Student: The target is a DUF4286 family protein from Bacteroidota, possibly a single domain of it: MIIYNVTVKLDAMIATEWLEYMQEIHIPDVMNTGCFSSYRISRLIEDTTEDDSPTYIIQYHCPSMEVFEKYEQNFATELREDVIKRYKDRFVSFRTLMEEISNSEN

The starting binder is: GVASSSRLRVILDLGGVFGPEEREMIQRRLSRLVDASSAMEGALEVMRLVYNYMRRRREAGDDVDPAEAFRELIASLDRKIEEARQ

Structure prediction before any mutation:
Amino acid sequence: MIIYNVTVKLDAMIATEWLEYMQEIHIPDVMNTGCFSSYRISRLIEDTTEDDSPTYIIQYHCPSMEVFEKYEQNFATELREDVIKRYKDRFVSFRTLMEEISNSEN
Amino acid sequence: GVASSSRLRVILDLGGVFGPEEREMIQRRLSRLVDASSAMEGALEVMRLVYNYMRRRREAGDDVDPAEAFRELIASLDRKIEEARQ
């Protein structure tokens, strides 16, 4: 199992609207590609910062690197551009890939 | 490779305020910091510094020289890379 991990830091002022957009539109669009079996969204617990800017993590579960590469080749650019167009310079994010070694359901 | 070596592929997605050269300069430093430290800690630090730069540019308007602010961002990234190598 591959975990596609997206970490997003954004303005506190847009966080509620961004969460609504993510849960109602963007994450469903990502899931509708058929490349991912599930997702999780969490807020990172951090030491207090002066900027009061929250950080969220979205994790998508993908069956293999081959399926993830299909996602990257066919869908990822357009879906990322939708977020960038909507929020422009009010967020920054990074993407990482992880291999799941084990979980409690198996 | 050693058992603790990083295997993460880290890609930074930037908002529209950065030109192509600036994006490459930041991405190159992200890669170096990730190589020098824990990949997740390094990526979080780059993200925080870049976010703060973007916020300063947006909120300060004419009170901030964009070229000087970007040089300060790059210097901060270079300091983090150096600290991570020690």
């Amino acid at each position: 199992m591959i975990i596609y991990n997206v970490t997003v830091k954004l303005d506190a002022m847009i966080a509620t609207e961004w969460l609504e957009y993510m849960q109602e539109i963007h994450i469903p669009d990502v899931m509708n590609t058929g490349c991912f079996s599930s997702y999780r969204i969490s807020r990172l617990i951090e030491d207090t910062t002066e900027d009061d800017s929250p950080t969220y993590i979205i994790q998508y579960h993908c069956p293999s690197m081959e399926v993830f590469e299909k996602y990257e080749q066919n869908f990822a650019t357009e879906l990322r551009e939708d977020v960038i167009k909507r929020y422009k310079d009010r967020f920054v994010s990074f993407r990482t890939l992880m291999e799941e070694i084990s979980n409690s359901e198996n | 490779g050693v058992a603790s070596s990083s295997r993460l592929r880290v890609i930074l997605d930037l908002g529209g305020v950065f030109g192509p050269e600036e994006r490459e300069m930041i991405q190159r430093r992200l890669s170096r910091l990730v190589d020098a430290s824990s990949a997740m800690e390094g990526a979080l630090e780059v993200m925080r510094l870049v976010y703060n730069y973007m916020r300063r540019r947006r909120e300060a308007g004419d009170d901030v020289d964009p070229a000087e602010a970007f040089r300060e961002l790059i210097a901060s990234l270079d300091r983090k890379i150096e600290e991570a190598r020690q």

Tutor: Every structure and binding outcome here is computed, and none is measured.

Student: Up, down or flat: how does glutamine in place of the binder's Asp13 affect binding?

Tutor: Flat, by prediction. This strand position keeps its backbone hydrogen bond to target Ser93 and trades a salt bridge with target Arg95 for hydrogen bonds to Ser93 and the Arg80 backbone. The exchange seems even, so the starting design remains the reference.

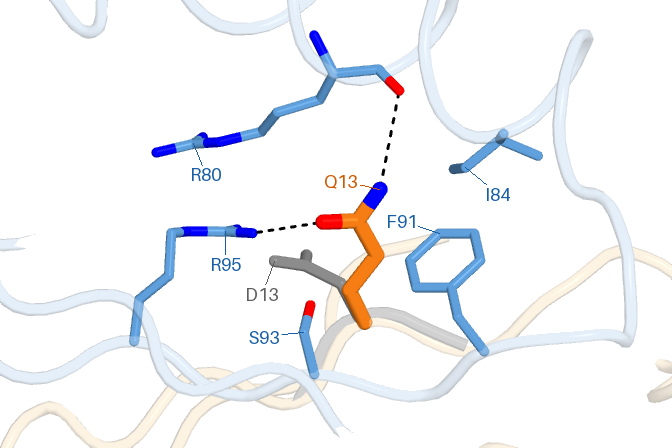
Glutamine replacing Asp13 near target Arg80, Ser93 and Arg95, with the old side chain gray, the new orange and the target blue. Here and below, any dashes link polar atoms that lie close in one sampled model; some don't hold up in repeat predictions, and the text doesn't count them.

Student: How does glutamate in place of Leu12 rank?

Tutor: Below the reference in predicted binding. Leucine rests against target Val92, while glutamate meets target Phe94 instead. A charge probably suits this nonpolar patch poorly.

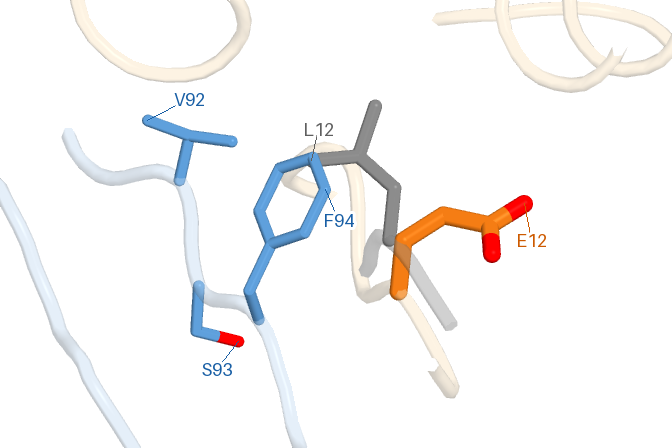
Glutamate replacing Leu12, with target Val92 and Phe94.

Student: What does alanine in place of Met54 do to complex formation?

Tutor: It is predicted to be disfavoured. Methionine reaches from the binder's second helix to target Asp89, which alanine hardly grazes, so lost reach may be the cause.

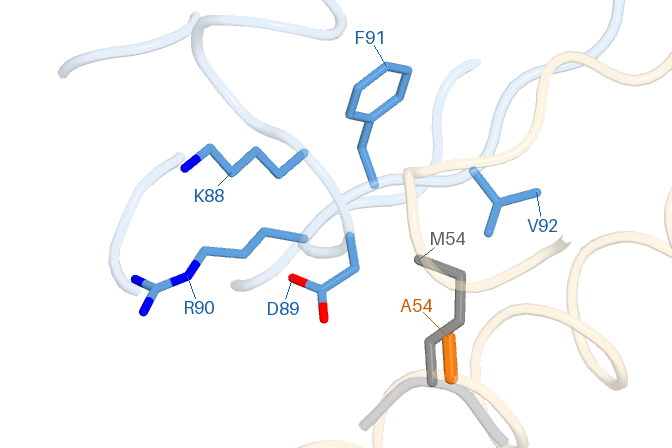
Alanine replacing Met54, with target Asp89 and Phe91.

Student: Is binding gained or reduced with phenylalanine in place of Ile11, asparagine in place of Asp13 and arginine in place of Tyr51?

Tutor: Reduced, in the model. Phenylalanine keeps isoleucine's contacts, but asparagine loses the salt bridge to target Arg95. Arginine pairs with target Asp11 while surrendering tyrosine's packing against target Lys9, Leu10 and Asp51. The blame cannot be divided.

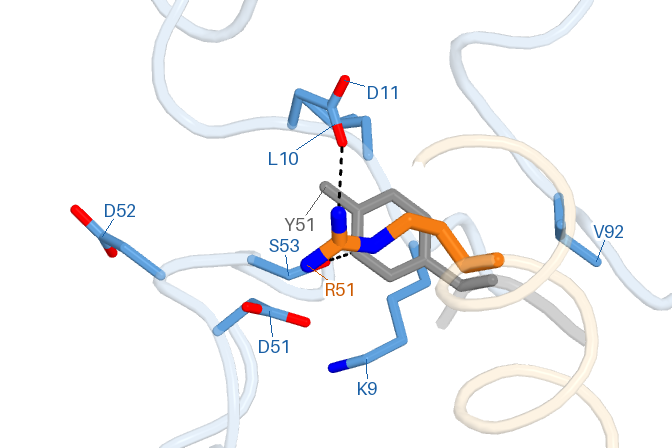
Arginine replacing Tyr51, with target Lys9, Asp11 and Ser53.

Student: Would you expect help from asparagine in place of Arg9, tryptophan in place of Asp13, isoleucine in place of Gly16 and phenylalanine in place of Met47?

Tutor: No, they should hinder engagement severely. No reliable binding arrangement emerges, so there are no new contacts to read. Met47 normally nestles among target Thr7, Lys9, Val92 and Phe94, where a rigid ring might not fit, but any of the substitutions could be responsible.

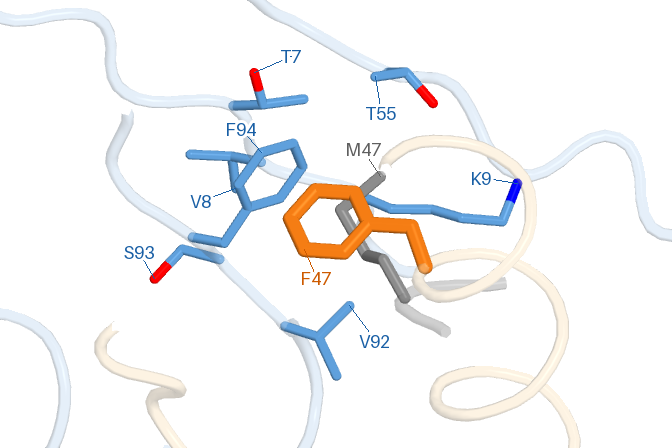
Phenylalanine replacing Met47, with target Thr7, Lys9, Val92 and Phe94.

Student: Should I avoid threonine in place of Val10, aspartate in place of Gly16, isoleucine in place of Met40 and valine in place of Arg58?

Tutor: As a set, yes: predicted binding drops. Aspartate gains contact with target Lys88, but threonine lets go of target Thr96, isoleucine leaves target Phe94, and valine cannot make arginine's salt bridge to target Asp11.

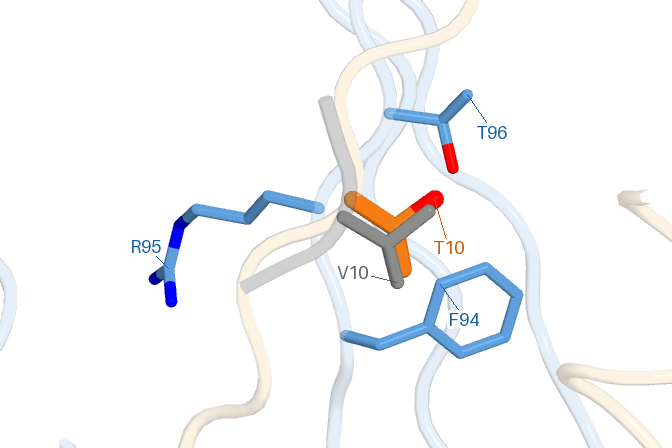
Threonine replacing Val10, with target Phe94 and Thr96.

Student: Up, down or flat for phenylalanine in place of Val2?

Tutor: Up, by prediction, and this becomes the reference. Neither side chain at this loop position holds a steady contact with the target here, so the contacts leave the gain unexplained.

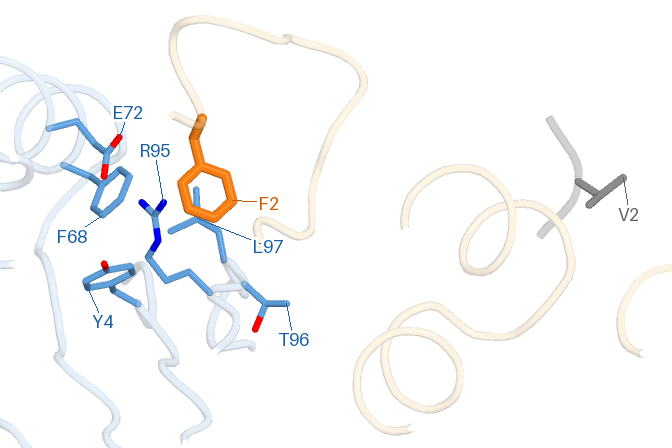
Phenylalanine replacing Val2 near target Phe68, Glu72 and Leu97, with the old binder laid onto the new pose.

Student: Where does glutamine in place of each of Arg9, Asp13 and Met47 rank?

Tutor: Level with the reference in the model, so it is not kept. Position 9 stays peripheral. Gln13 exchanges salt bridges with target Arg80 and Arg95 for hydrogen bonds. Gln47 retains most of methionine's packing and bonds to the backbone of target Thr7 and Val92, suggesting a flexible polar chain can serve there.

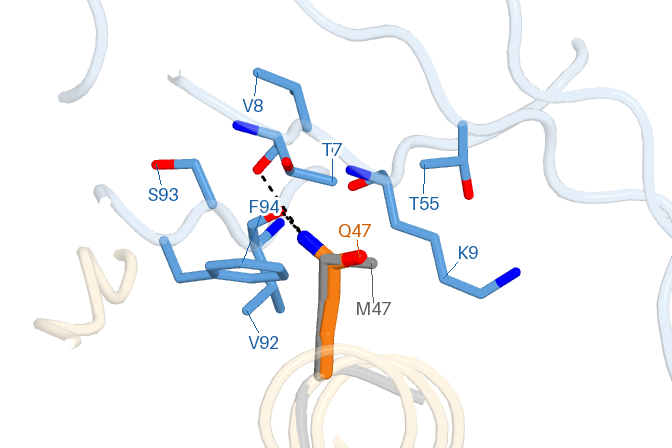
Glutamine replacing Met47, with target Thr7, Val92 and Phe94.

Student: How does complex formation fare with just glutamine in place of Asp13, now that Phe2 is present?

Tutor: It is predicted to be disfavoured. In this reference aspartate pairs with both target Arg80 and Arg95, so glutamine has more to replace than in the first step. Its hydrogen bonds and packing against target Ile84 and Phe91 apparently fall short.

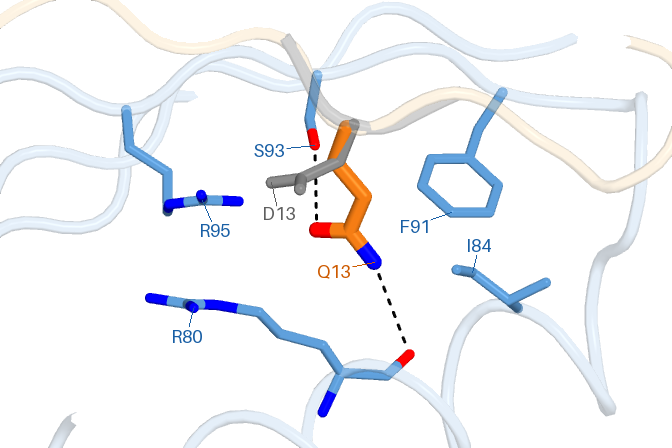
Glutamine replacing Asp13, with target Arg80, Ile84, Phe91 and Arg95.

Student: Is binding gained or reduced with tryptophan in place of Phe2?

Tutor: Reduced, as computed. The larger ring finds target Met98, while the binder's Tyr51 loses packing against target Asp11. These contacts offer no clear explanation.

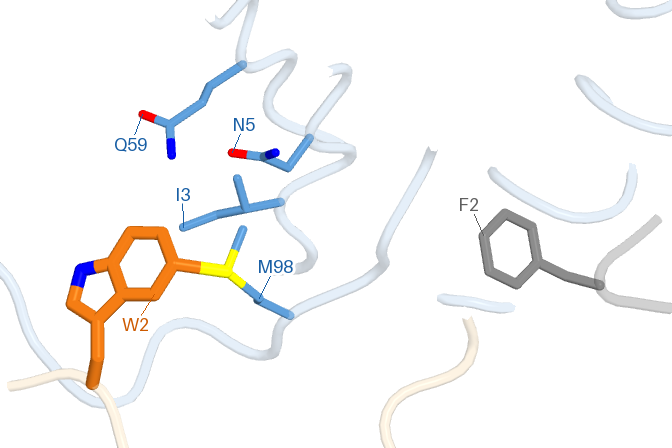
Tryptophan replacing Phe2 near target Met98, with the old binder laid onto the new pose.

Student: Would glutamate in place of Ile11, alanine in place of Gly15 and histidine in place of Tyr51 help?

Tutor: No, they should hinder engagement. Glutamate adds a salt bridge to target Arg95, and alanine only brushes target Ile84. Histidine still hydrogen-bonds to target Asp11 and gains Val92, but loses target Asp51 and Ser53. No single cause stands out.

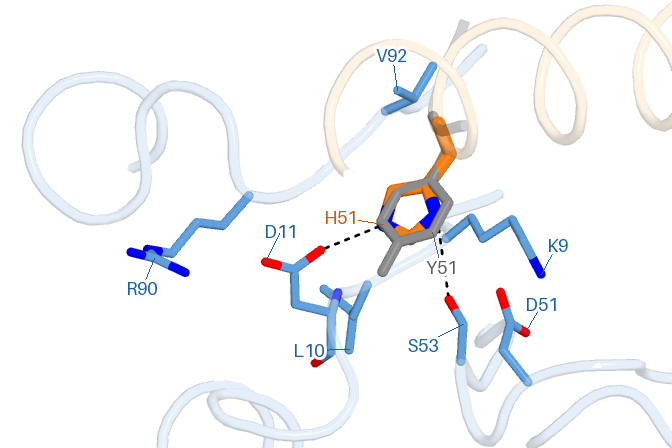
Histidine replacing Tyr51, with target Asp11, Asp51 and Ser53.

Student: Should I avoid isoleucine in place of Ala43, with histidine in place of both Met54 and Arg58?

Tutor: Yes, predicted binding drops steeply, and the model cannot place the binder with confidence. Isoleucine might crowd target Phe94, or the histidines might fail to replace methionine's packing on target Asp89 and Phe91 and arginine's bridge to target Asp11.

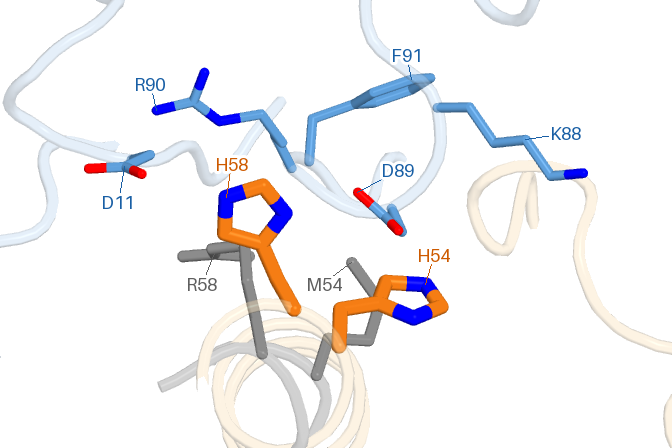
Histidines replacing Met54 and Arg58, with target Asp11, Asp89 and Phe91.

Student: Up, down or flat for glutamate in place of Ile11 alone?

Tutor: Far down, by prediction. It keeps the backbone hydrogen bond to target Arg95 and adds a salt bridge, but the binder's Asp13 stops packing on that arginine and its Leu12 slips from target Val92. Perhaps two neighbouring acids compete for one partner.

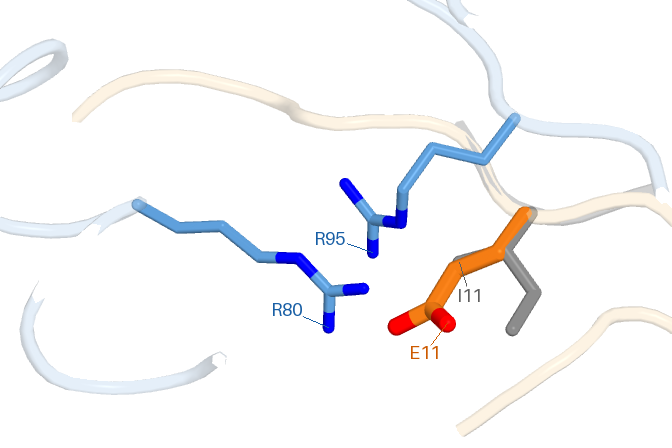
Glutamate replacing Ile11, with target Arg80 and Arg95.

Student: How would you rank glycine in place of Ala43, tryptophan in place of Tyr51, glutamine in place of Met54 and leucine in place of Val64?

Tutor: Above the reference in predicted binding, and all four carry forward. Tryptophan's broader ring extends to target Arg90, Phe91 and Val92 and hydrogen-bonds to target Asp51 and Ser53. Glutamine keeps a long reach and adds hydrogen bonds to the backbone of target Asp89 and Phe91. Glycine all but leaves target Phe94, and position 64 stays clear of the target. Trp51 and Gln54 are plausible contributors, though neither is tested alone.

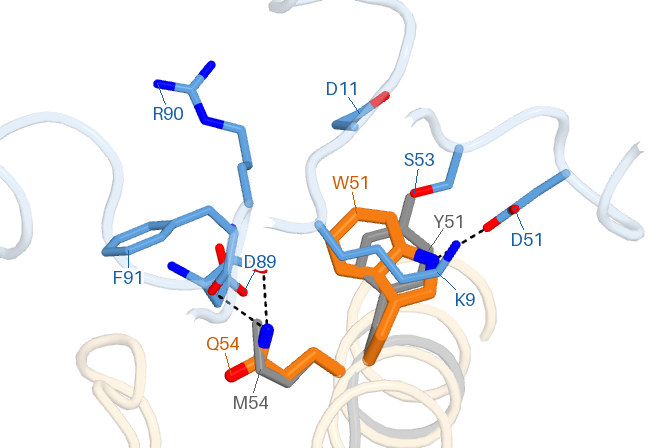
Tryptophan replacing Tyr51 and glutamine replacing Met54, with target Asp51, Ser53, Asp89 and Phe91.

Student: What happens to complex formation with asparagine in place of Leu12, serine in place of Asp13 and asparagine in place of Arg55?

Tutor: It is predicted to be disfavoured. Position 12 loses its packing on target Val92. Serine hydrogen-bonds to target Arg95 but cannot keep aspartate's salt bridges, and position 55 loses its bridges to target Glu50 and Asp51. Charge pairing thus suffers on both strand and helix.

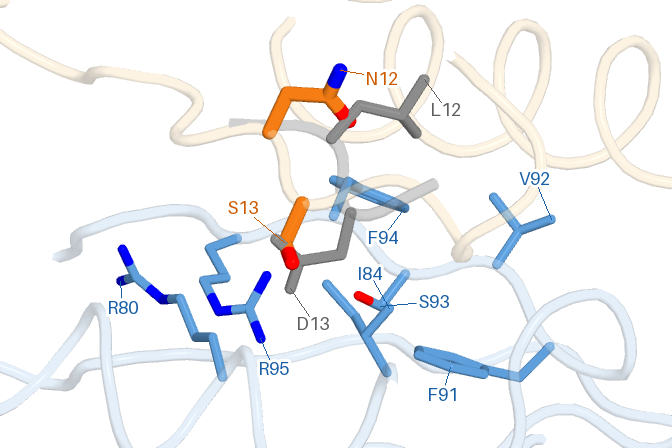
Asparagine replacing Leu12 and serine replacing Asp13, with target Arg80, Val92 and Arg95.

Student: Is binding gained or reduced with phenylalanine in place of Gly16?

Tutor: Neither; it is predicted to be unchanged, and the reference stands. Glycine only skims target Lys88, whereas the ring lies against target Ile84, Lys85 and Lys88. Extra contact from this loop need not pay.

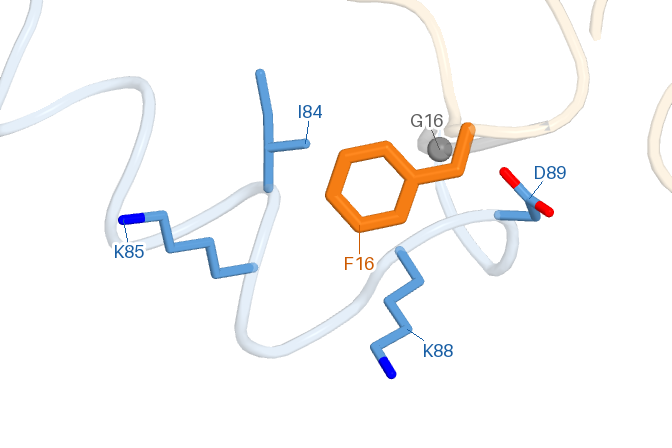
Phenylalanine replacing Gly16, with target Ile84, Lys85 and Lys88.

Student: Would glutamate in place of Ile11, glutamine in place of Asp13 and serine in place of Gly16 help?

Tutor: Yes, they should help, and this becomes the reference. Glu11 takes over the salt bridges to target Arg80 and Arg95, despite lying near target Glu72. Gln13 packs against target Ile84, Phe91 and Ser93, and Ser16 hydrogen-bonds to target Asp89. Neither Glu11 nor Gln13 helps alone in earlier steps, so moving the charge may work where doubling or removing it does not. Serine and the changed helix could also matter.

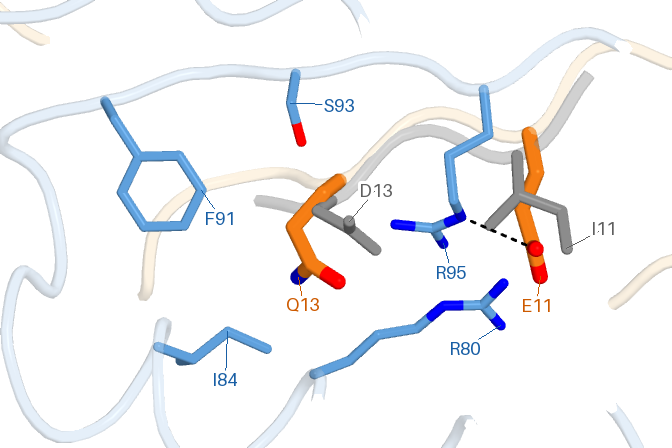
Glutamate replacing Ile11 and glutamine replacing Asp13, with target Arg80, Ile84 and Arg95.

Student: Should I avoid serine in place of Arg9, histidine in place of Leu12, leucine in place of Gln13 and tyrosine in place of Arg55?

Tutor: Yes, predicted binding drops. The binder shifts, with histidine meeting target Arg80 and leucine meeting target Val92, while position 9 stays marginal. Position 13 loses its backbone bond to target Ser93, Glu11 its bridge to target Arg80, and position 55 its bridge to target Asp51.

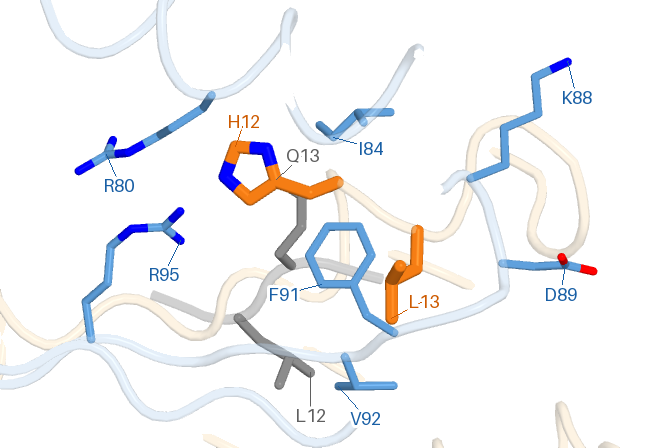
Histidine replacing Leu12 and leucine replacing Gln13 near target Arg80 and Val92, with the old binder laid onto the new pose.

Student: Which design is best overall?

Tutor: The one combining Phe2, Glu11, Gln13, Ser16, Gly43, Trp51, Gln54 and Leu64, predicted to bind far better than the start: GFASSSRLRVELQLGSVFGPEEREMIQRRLSRLVDASSAMEGGLEVMRLVWNYQRRRREAGDDLDPAEAFRELIASLDRKIEEARQ

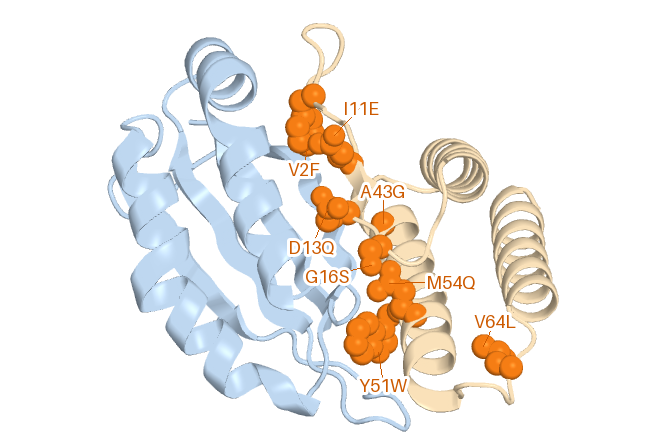
The final complex, target pale blue and binder pale orange, with side chains that differ from the start as orange spheres.

Student: What does this target want from a binder?

Tutor: The predictions favour a strand whose positions 11 and 13 pair with the backbone of target Arg95 and Ser93, with one acid facing target Arg80 and Arg95. The best design places it at 11, alongside Gln13 and Ser16. Its Phe2 ends up against target Phe68, Glu72 and Leu97.

On the helix, they favour Met40, Leu44, Met47 and Val50 covering target Phe94 and Val92, a broad aromatic at 51, a long hydrogen-bonding side chain at 54, and arginines at 55 and 58 for target Asp51 and Asp11.

They argue against acids at both 11 and 13, polar replacements for Leu12, alanine at 54, tryptophan at 2 and removing those arginines, although the arginine evidence comes only from combined substitutions.